# Designing a helical minibinder against MobC

A tyrosine, flanked by leucine and phenylalanine side chains, lies midway along the long helical site studied here. The target is MobC, a plasmid mobilization relaxosome protein from Sphingobacteriaceae, and the starting design is a two-helix minibinder of 87 residues. All structures and binding outcomes below come from computation, and none has been measured.

Target sequence: MGDLKKLSGRPKMAGGKKTKFINVRFTDDEYEVVVALEKELGTSKTDLIRMRVLSDAKQAVINSKELIKHLDNIGAEVGRVGNNINQLARHANVLKLQGSLNPIVIDRFNRLFEEYLQIQQALEAALRKILRAMAN

Starting design: MSSSSIKELLEKVLELIEKARKINEEIEEVLSEVEEVVISLEDDDDDDDDDDIKELKKKLKKDKKLFKKLKKELEALYKQVKKIKKS

In silico complex, binder last:
């Protein structure tokens, strides 16, 4: 009788017993990738799968929530500045700043803020692509 | 999804954050230039224009505060993205 239980050689874990199992099939090419990772990382196939599934899923959820929070905060602050731009330009004109303030300064502000808005939109798009990739 | 593809997107995000930080600093410089002009035009509590100048000064302080908050959010986002890229 072969001793297949030698292959499982699991370290003892704190907490509950491992009484559930999941069957997963791999293609030959996928299996070769798992074997290579096993050798590279020096862990068993079982431990590799458990570590990746349990740890990465938890970290992916935490990372997603933090990224969404930062996107929302940036969007809100950019929106508040956007509401002020036309008012700032009007006040500067009314308050005689045109004579003391080079008109190029106001134009520079408007160009910089427009560029900032474009970068914020590109940031949001790139981060949402990352979030979608992490969810799959 | 290949980890190489995600790493490219994370690098692009870091680059965009750095561009945003540089523009944020340039905007802060422009707002400081405008504020200096407003301060130089401000007399001691003297006439009809004081209310308009005070209102402009308030708006400038508000916008500078908002860009400081944006800078902090960009720094926090940068750190979080680097953390994700490192893992």
């Amino acid at each position: 009788m072969g001793d297949l239980k030698k292959l499982s050689g699991r370290p003892k874990m704190a907490g509950g017993k491992k009484t559930k199992f999941i069957n997963v099939r791999f293609t030959d090419d996928e299996y070769e990738v798992v074997v290579a990772l096993e050798k590279e990382l020096g862990t068993s196939k079982t431990d590799l799968i458990r570590m990746r599934v349990l740890s990465d899923a938890k970290q992916a959820v935490i990372n997603s929530k933090e990224l969404i929070k930062h996107l929302d905060n940036i969007g809100a602050e950019v929106g508040r500045v956007g509401n002020n731009i036309n008012q700032l330009a009007r006040h500067a004109n009314v308050l005689k700043l045109q004579g003391s303030l080079n008109p190029i300064v106001i134009d520079r502000f408007n160009r910089l803020f427009e560029e900032y808005l474009q970068i914020q939109q590109a940031l949001e798009a790139a981060l949402r692509k990352i979030l979608r990739a992490m969810a799959n | 999804m290949s980890s190489s593809s995600i790493k490219e997107l994370l690098e692009k995000v870091l680059e965009l954050i750095e561009k945003a930080r540089k523009i944020n600093e340039e905007i802060e410089e422009v707002l400081s230039e405008v504020e200096e002009v407003v301060i130089s035009l401000e007399d001691d509590d003297d006439d009809d224009d004081d209310d308009d100048i005070k209102e402009l000064k308030k708006k400038l302080k508000k916008d500078k505060k908002l860009f400081k908050k944006l800078k902090k959010e960009l720094e926090a986002l940068y750190k979080q993205v680097k953390k994700i890229k490192k893992s």

Each design is made from, and compared with, the best so far, called the reference. Edited positions always belong to the binder, and the residues they contact belong to the target.

1. I17L changes a contact with target L123, V37L a contact with L97, S100 and L101, and V81L a residue that grazes L67 and L127. The set is predicted to diminish binding and is dropped. Binder L17 keeps its partner, L37 retains only L101, and L81 loses touch, so leucine may fit these last two positions less well.

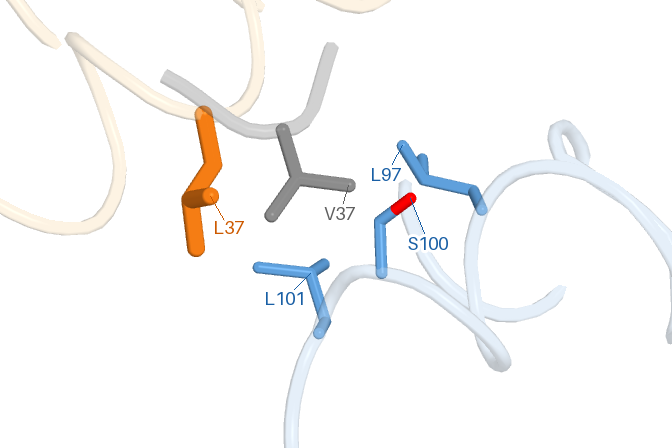
V37L beside target L97, S100 and L101, with the old side chain gray, the new one orange and the target's residues blue. Here and below, any dashes link polar atoms that lie close in one sampled model; some don't hold up in repeat predictions, and the text doesn't count them.

2. A20F enlarges a residue that skims target Y116 and I119, I27V shortens one against F109, L112 and Y116, and D63H replaces a hydrogen-bond partner of N84. Together they are predicted to destabilize the complex severely and are discarded. Binder F20 gains contacts and H63 keeps the bond, but V27 loses Y116. The two rings may crowd neighboring side chains.

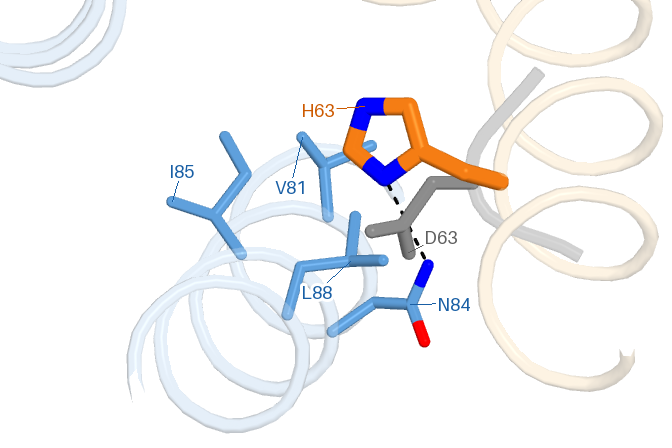
D63H with target V81, N84, I85 and L88.

3. I23V trims a residue resting on target L112, E115 and Y116, while L70F alters one against I74, E77, V78 and Y116. Predicted binding is essentially unchanged, and the reference stays. Both new residues keep their hydrophobic partners, which may explain the tolerance.

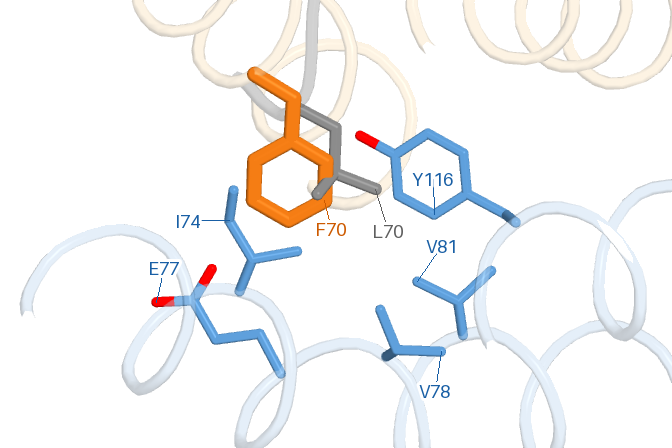
L70F with target I74, E77, V78, V81 and Y116.

4. V34A and V37I change neighbors of target L101, and L74F enlarges a residue only loosely near I74, Y116 and L123. The design is predicted to impair binding and is set aside. Binder F74 engages those residues more closely, but A34 loses contact and I37 holds only L101, perhaps loosening that end of the interface.

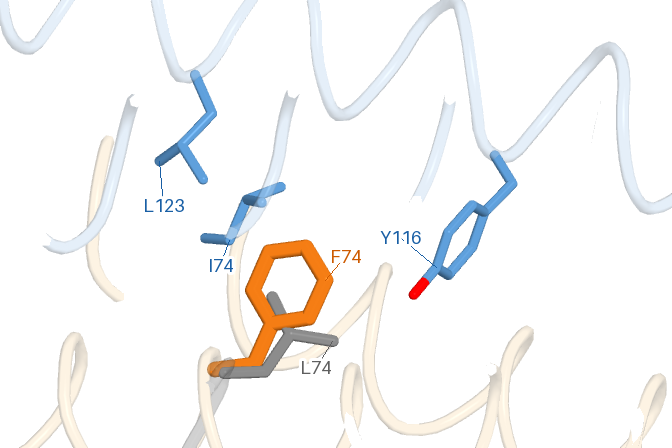
L74F with target I74, Y116 and L123.

5. E29Q neutralizes a residue near target R108, L56V shortens one against H91 and L95, and L77E charges one against H70 and L127. Binding is predicted to diminish, so none is kept. Binder Q29 disengages, V56 shifts to L88, and E77 meets L67. A carboxylate in such nonpolar surroundings is a plausible cost.

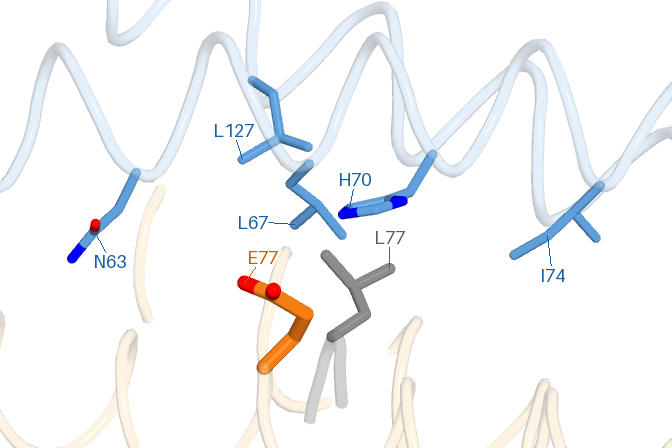
L77E with target N63, L67, H70, I74 and L127.

6. I6F and L10I alter residues touching target A133 and I130, respectively. The pair is predicted to boost binding and becomes the reference. Binder F6 now spans I130, A133 and M134, while I10 stays on I130. The ring probably covers this hydrophobic patch more fully, although neither edit is tested alone.

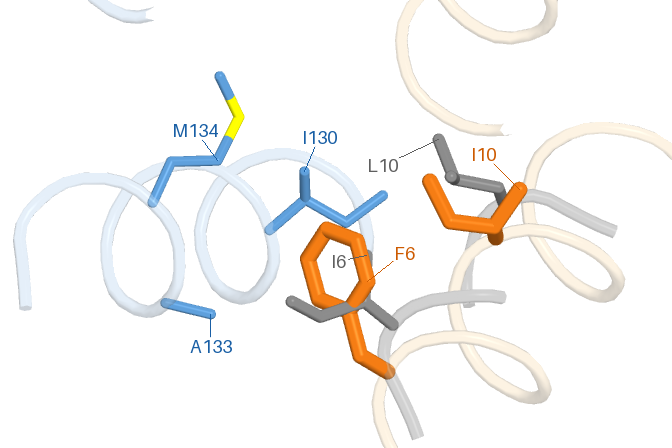
I6F and L10I with target I130, A133 and M134.

7. I23F enlarges the contact with target L112, E115 and Y116, E33K reverses a charge paired with R108, and L66E replaces a residue against R80 and V81. They are predicted to impair binding greatly and are rejected. Binder F23 trades L112 for I119, K33 loses the salt bridge, and E66 lies near the like-charged target E77. Poor charge matching probably contributes.

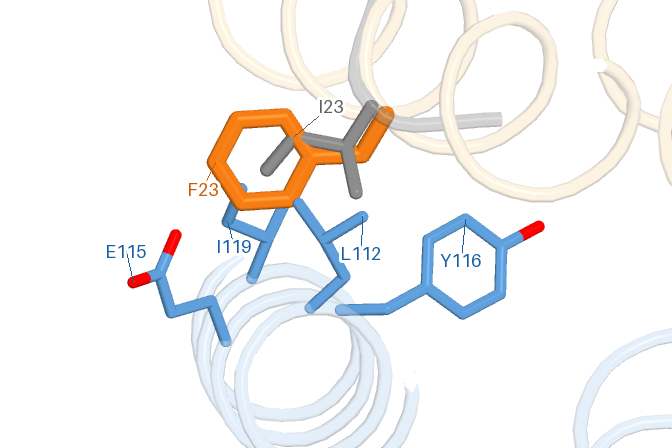
I23F with target L112, E115, Y116 and I119.

8. I23M revisits the same pocket around target Y116, D63T changes the partner of N84, and F67T removes a ring from V81 and F113. This combination is predicted to destabilize the complex sharply and is not retained. Binder M23 keeps its contacts, but T63 loses the hydrogen bond and T67 no longer reaches the target, likely leaving a central gap.

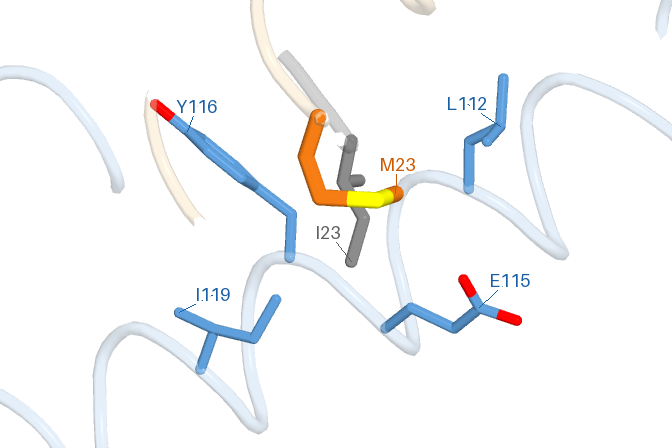
I23M with target L112, E115, Y116 and I119.

9. L9Y changes a residue against target A126, K129 and I130, A20F again enlarges the alanine near Y116, and L66N alters the contact with R80 and V81. The edits are predicted to diminish binding, leaving the reference in place. Binder Y9 hydrogen-bonds to K129 and F20 contacts a broad patch, but N66 only brushes the target. Binder N24 and F67 also lose packing, which again suggests crowding.

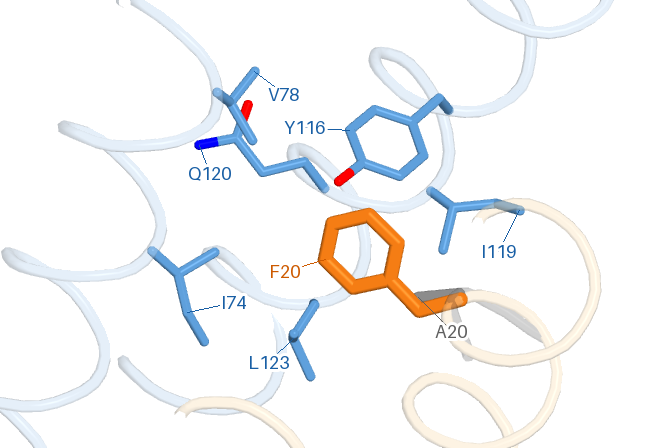
A20F with target I74, V78, Y116, I119, Q120 and L123.

10. K69I replaces a lysine lying against target E77, and V81F enlarges the valine near L67 and L127. The pair is predicted to impair binding and is dropped. Binder I69 loses contact, F81 reaches L127 and I130, and the whole binder shifts. The ring may act as a wedge.

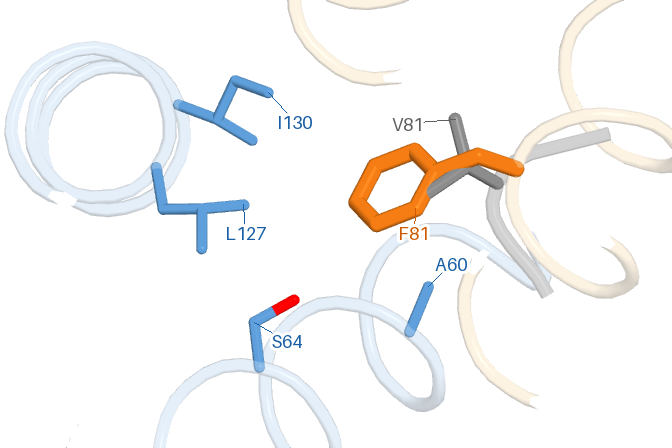
V81F with target A60, S64, L127 and I130, the old binder laid onto the new pose.

11. A20V enlarges the alanine near target Y116 and I119, I27L reshapes the contact with F109, L112 and Y116, and K59P removes a hydrogen-bond donor to Q87. Predicted binding holds about steady, and the edits are not adopted. Binder V20 fits closer, L27 adds F113, and P59 touches Q87 and L88. Better packing may offset the lost bond and proline's usual cost in a helix.

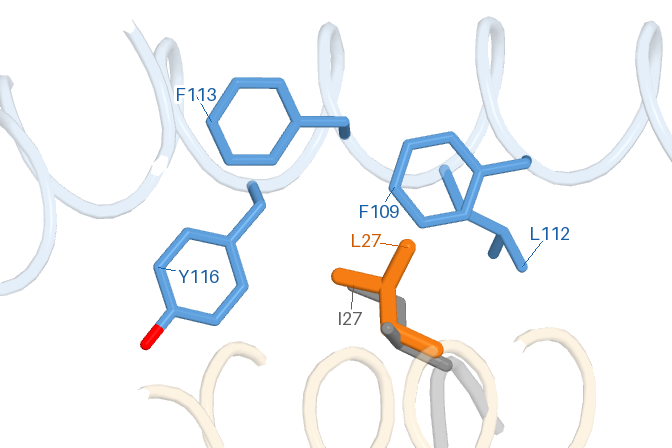
I27L with target F109, L112, F113 and Y116.

12. D52H and E55K change neighbors of target H91, while L77N replaces a leucine against H70, L123 and L127. The design is predicted to destabilize the complex and is discarded. Binder H52 meets H91, K55 disengages, and N77 touches only L67. As in design 5, a polar residue seems a poor substitute at position 77.

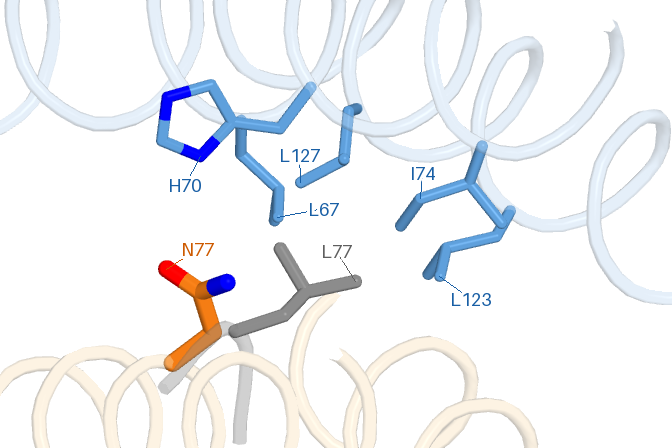
L77N with target L67, H70, I74, L123 and L127.

13. L9K puts lysine in place of a leucine against target A126, K129 and I130, and L66K does likewise against R80 and V81. Together they are predicted to diminish binding, and neither is kept. Most contacts survive, but the new charges sit beside target K129 and R80, so repulsion is a likely reason.

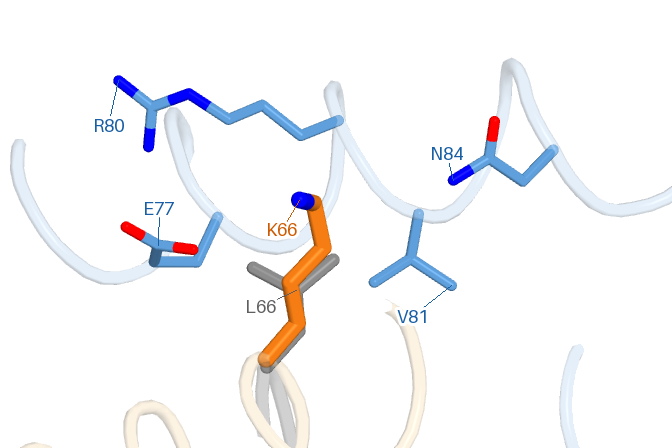
L66K with target E77, R80, V81 and N84.

14. L56V shortens the contact with target H91 and L95, D63E lengthens the partner of N84, and Q80F replaces a residue that hydrogen-bonds to N63 and touches E66 and L67. This set is predicted to stabilize the complex and becomes the reference. Binder V56 adds L88, E63 keeps its bond while reaching V81 and I85, and F80 covers N63, E66, L67 and H70. Broader packing probably helps, though no edit can be credited separately.

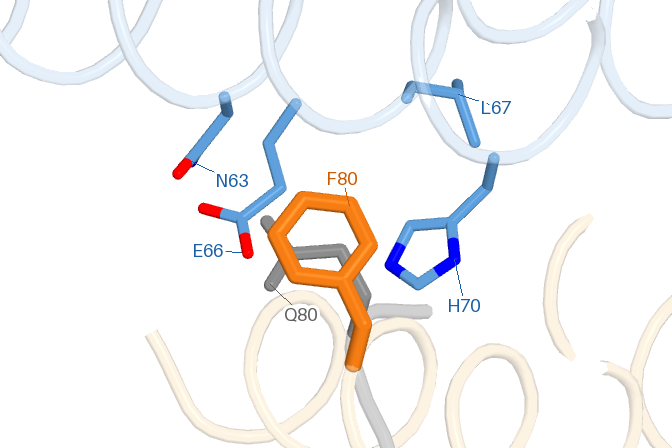
Q80F with target N63, E66, L67 and H70.

15. L31M alters a contact with target F109, and F67L shrinks a residue against V81, F113 and Y116. Binding is predicted to diminish, and the reference stands. Binder M31 keeps F109, but L67 retains only V81. Together with design 8, this suggests that the ring is needed to reach the target's aromatics.

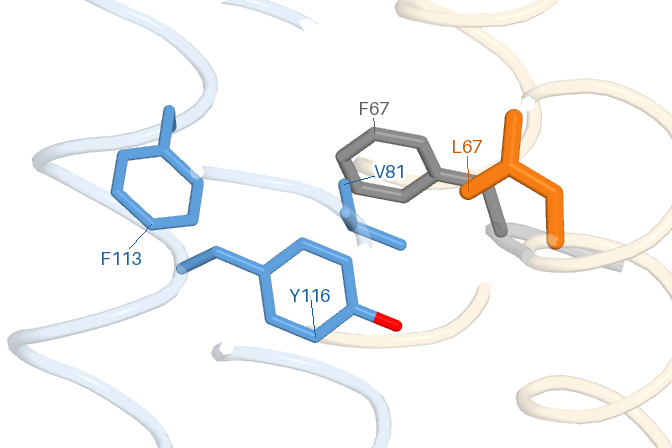
F67L with target V81, F113 and Y116.

16. L16N changes a residue against target I119, A122 and L123, E63F replaces the partner of N84, and L74N alters a loose neighbor of I74 and Y116. They are predicted to impair binding and are rejected. Both asparagines make only glancing contact, while binder F63 extends to L88 and F109 but cannot hydrogen-bond to N84. Its extra packing apparently fails to repay the losses.

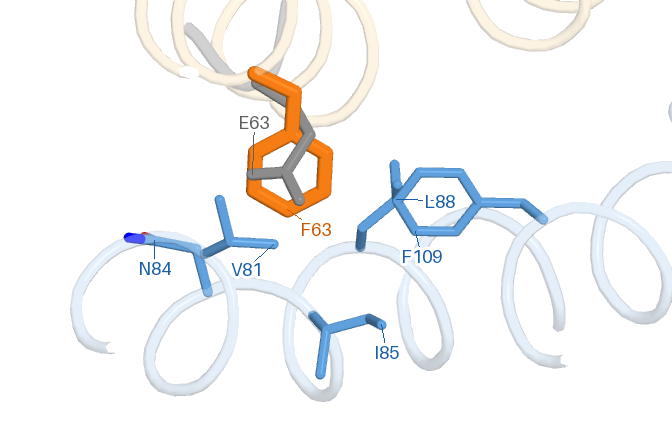
E63F with target V81, N84, I85, L88 and F109.

17. A20S and A76S add hydroxyls to residues that skim target Y116, I119 and Q120, and H70, respectively. No appreciable change in binding is predicted, so the alanines remain. Binder S20 hydrogen-bonds to Q120, perhaps merely repaying the cost of shedding water, while S76 stays peripheral.

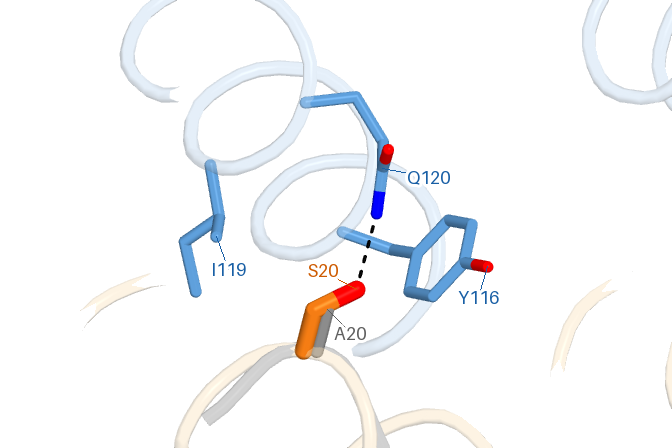
A20S with target Y116, I119 and Q120.

18. L9M changes the contact with target A126, K129 and I130, and D52L replaces a residue that hydrogen-bonds to H91 and touches V94 and L95. The pair is predicted to leave binding much the same and is not carried forward. Binder M9 exchanges A126 for A133, and L52 keeps the nonpolar contacts, suggesting that the bond matters little.

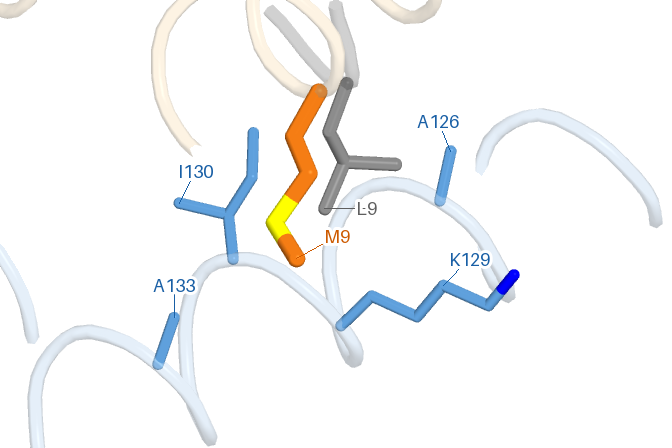
L9M with target A126, K129, I130 and A133.

19. E26Y replaces a salt-bridge partner of target R108, D52P again changes the partner of H91, and F80L shrinks the ring against N63, E66, L67 and H70. Predicted binding is about level, and the reference is unchanged. Binder Y26 keeps only L112, P52 disengages, and L80 holds E66 and L67. Restored hydrogen bonds from binder E73 to target H70 and N73 may compensate.

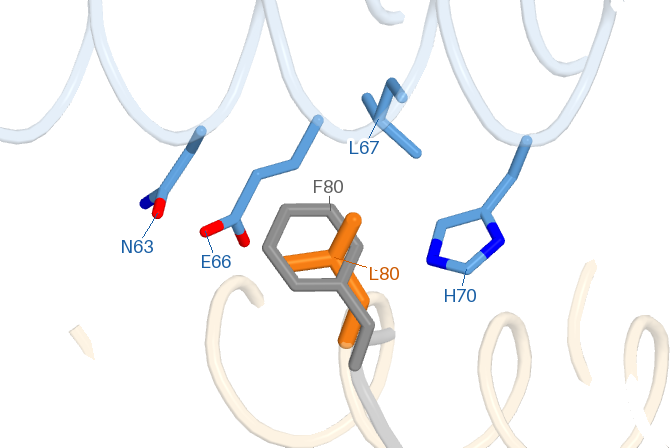
F80L with target N63, E66, L67 and H70.

The best overall is design 14, which carries I6F, L10I, L56V, D63E and Q80F. Its modelled interface is confident, and it is predicted to improve binding greatly over the start.

Final design: MSSSSFKELIEKVLELIEKARKINEEIEEVLSEVEEVVISLEDDDDDDDDDDIKEVKKKLKKEKKLFKKLKKELEALYKFVKKIKKS

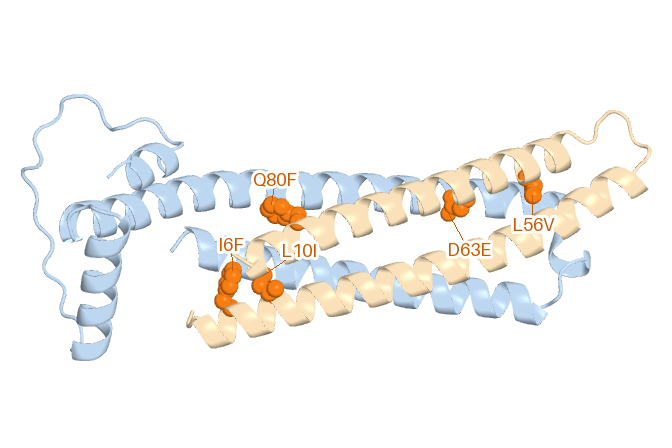
The final complex, with the target pale blue, the binder pale orange and side chains that differ from the start as orange spheres.

The predictions favor a continuous hydrophobic stripe on both binder helices, although grouped edits make each positional preference an inference. On the first helix, F6 covers target I130, A133 and M134, with aliphatic residues at binder positions 9, 10, 13 and 16 alongside. Binder I23 and I27 flank target Y116, N24 hydrogen-bonds to it, and glutamates face target R108. On the second helix, the favored residues are phenylalanine at 67 against target F113 and Y116, glutamate at 63 bonded to target N84, leucines at 66 and 77, and a hydrophobic residue at 70 and 80.

Binder position 52 appears tolerant, and position 20 accepts small side chains. The predictions argue against rings at binder positions 20 and 63, enlargement at 81, polar replacements at 16, 66 and 77, and lysines facing the target's basic residues.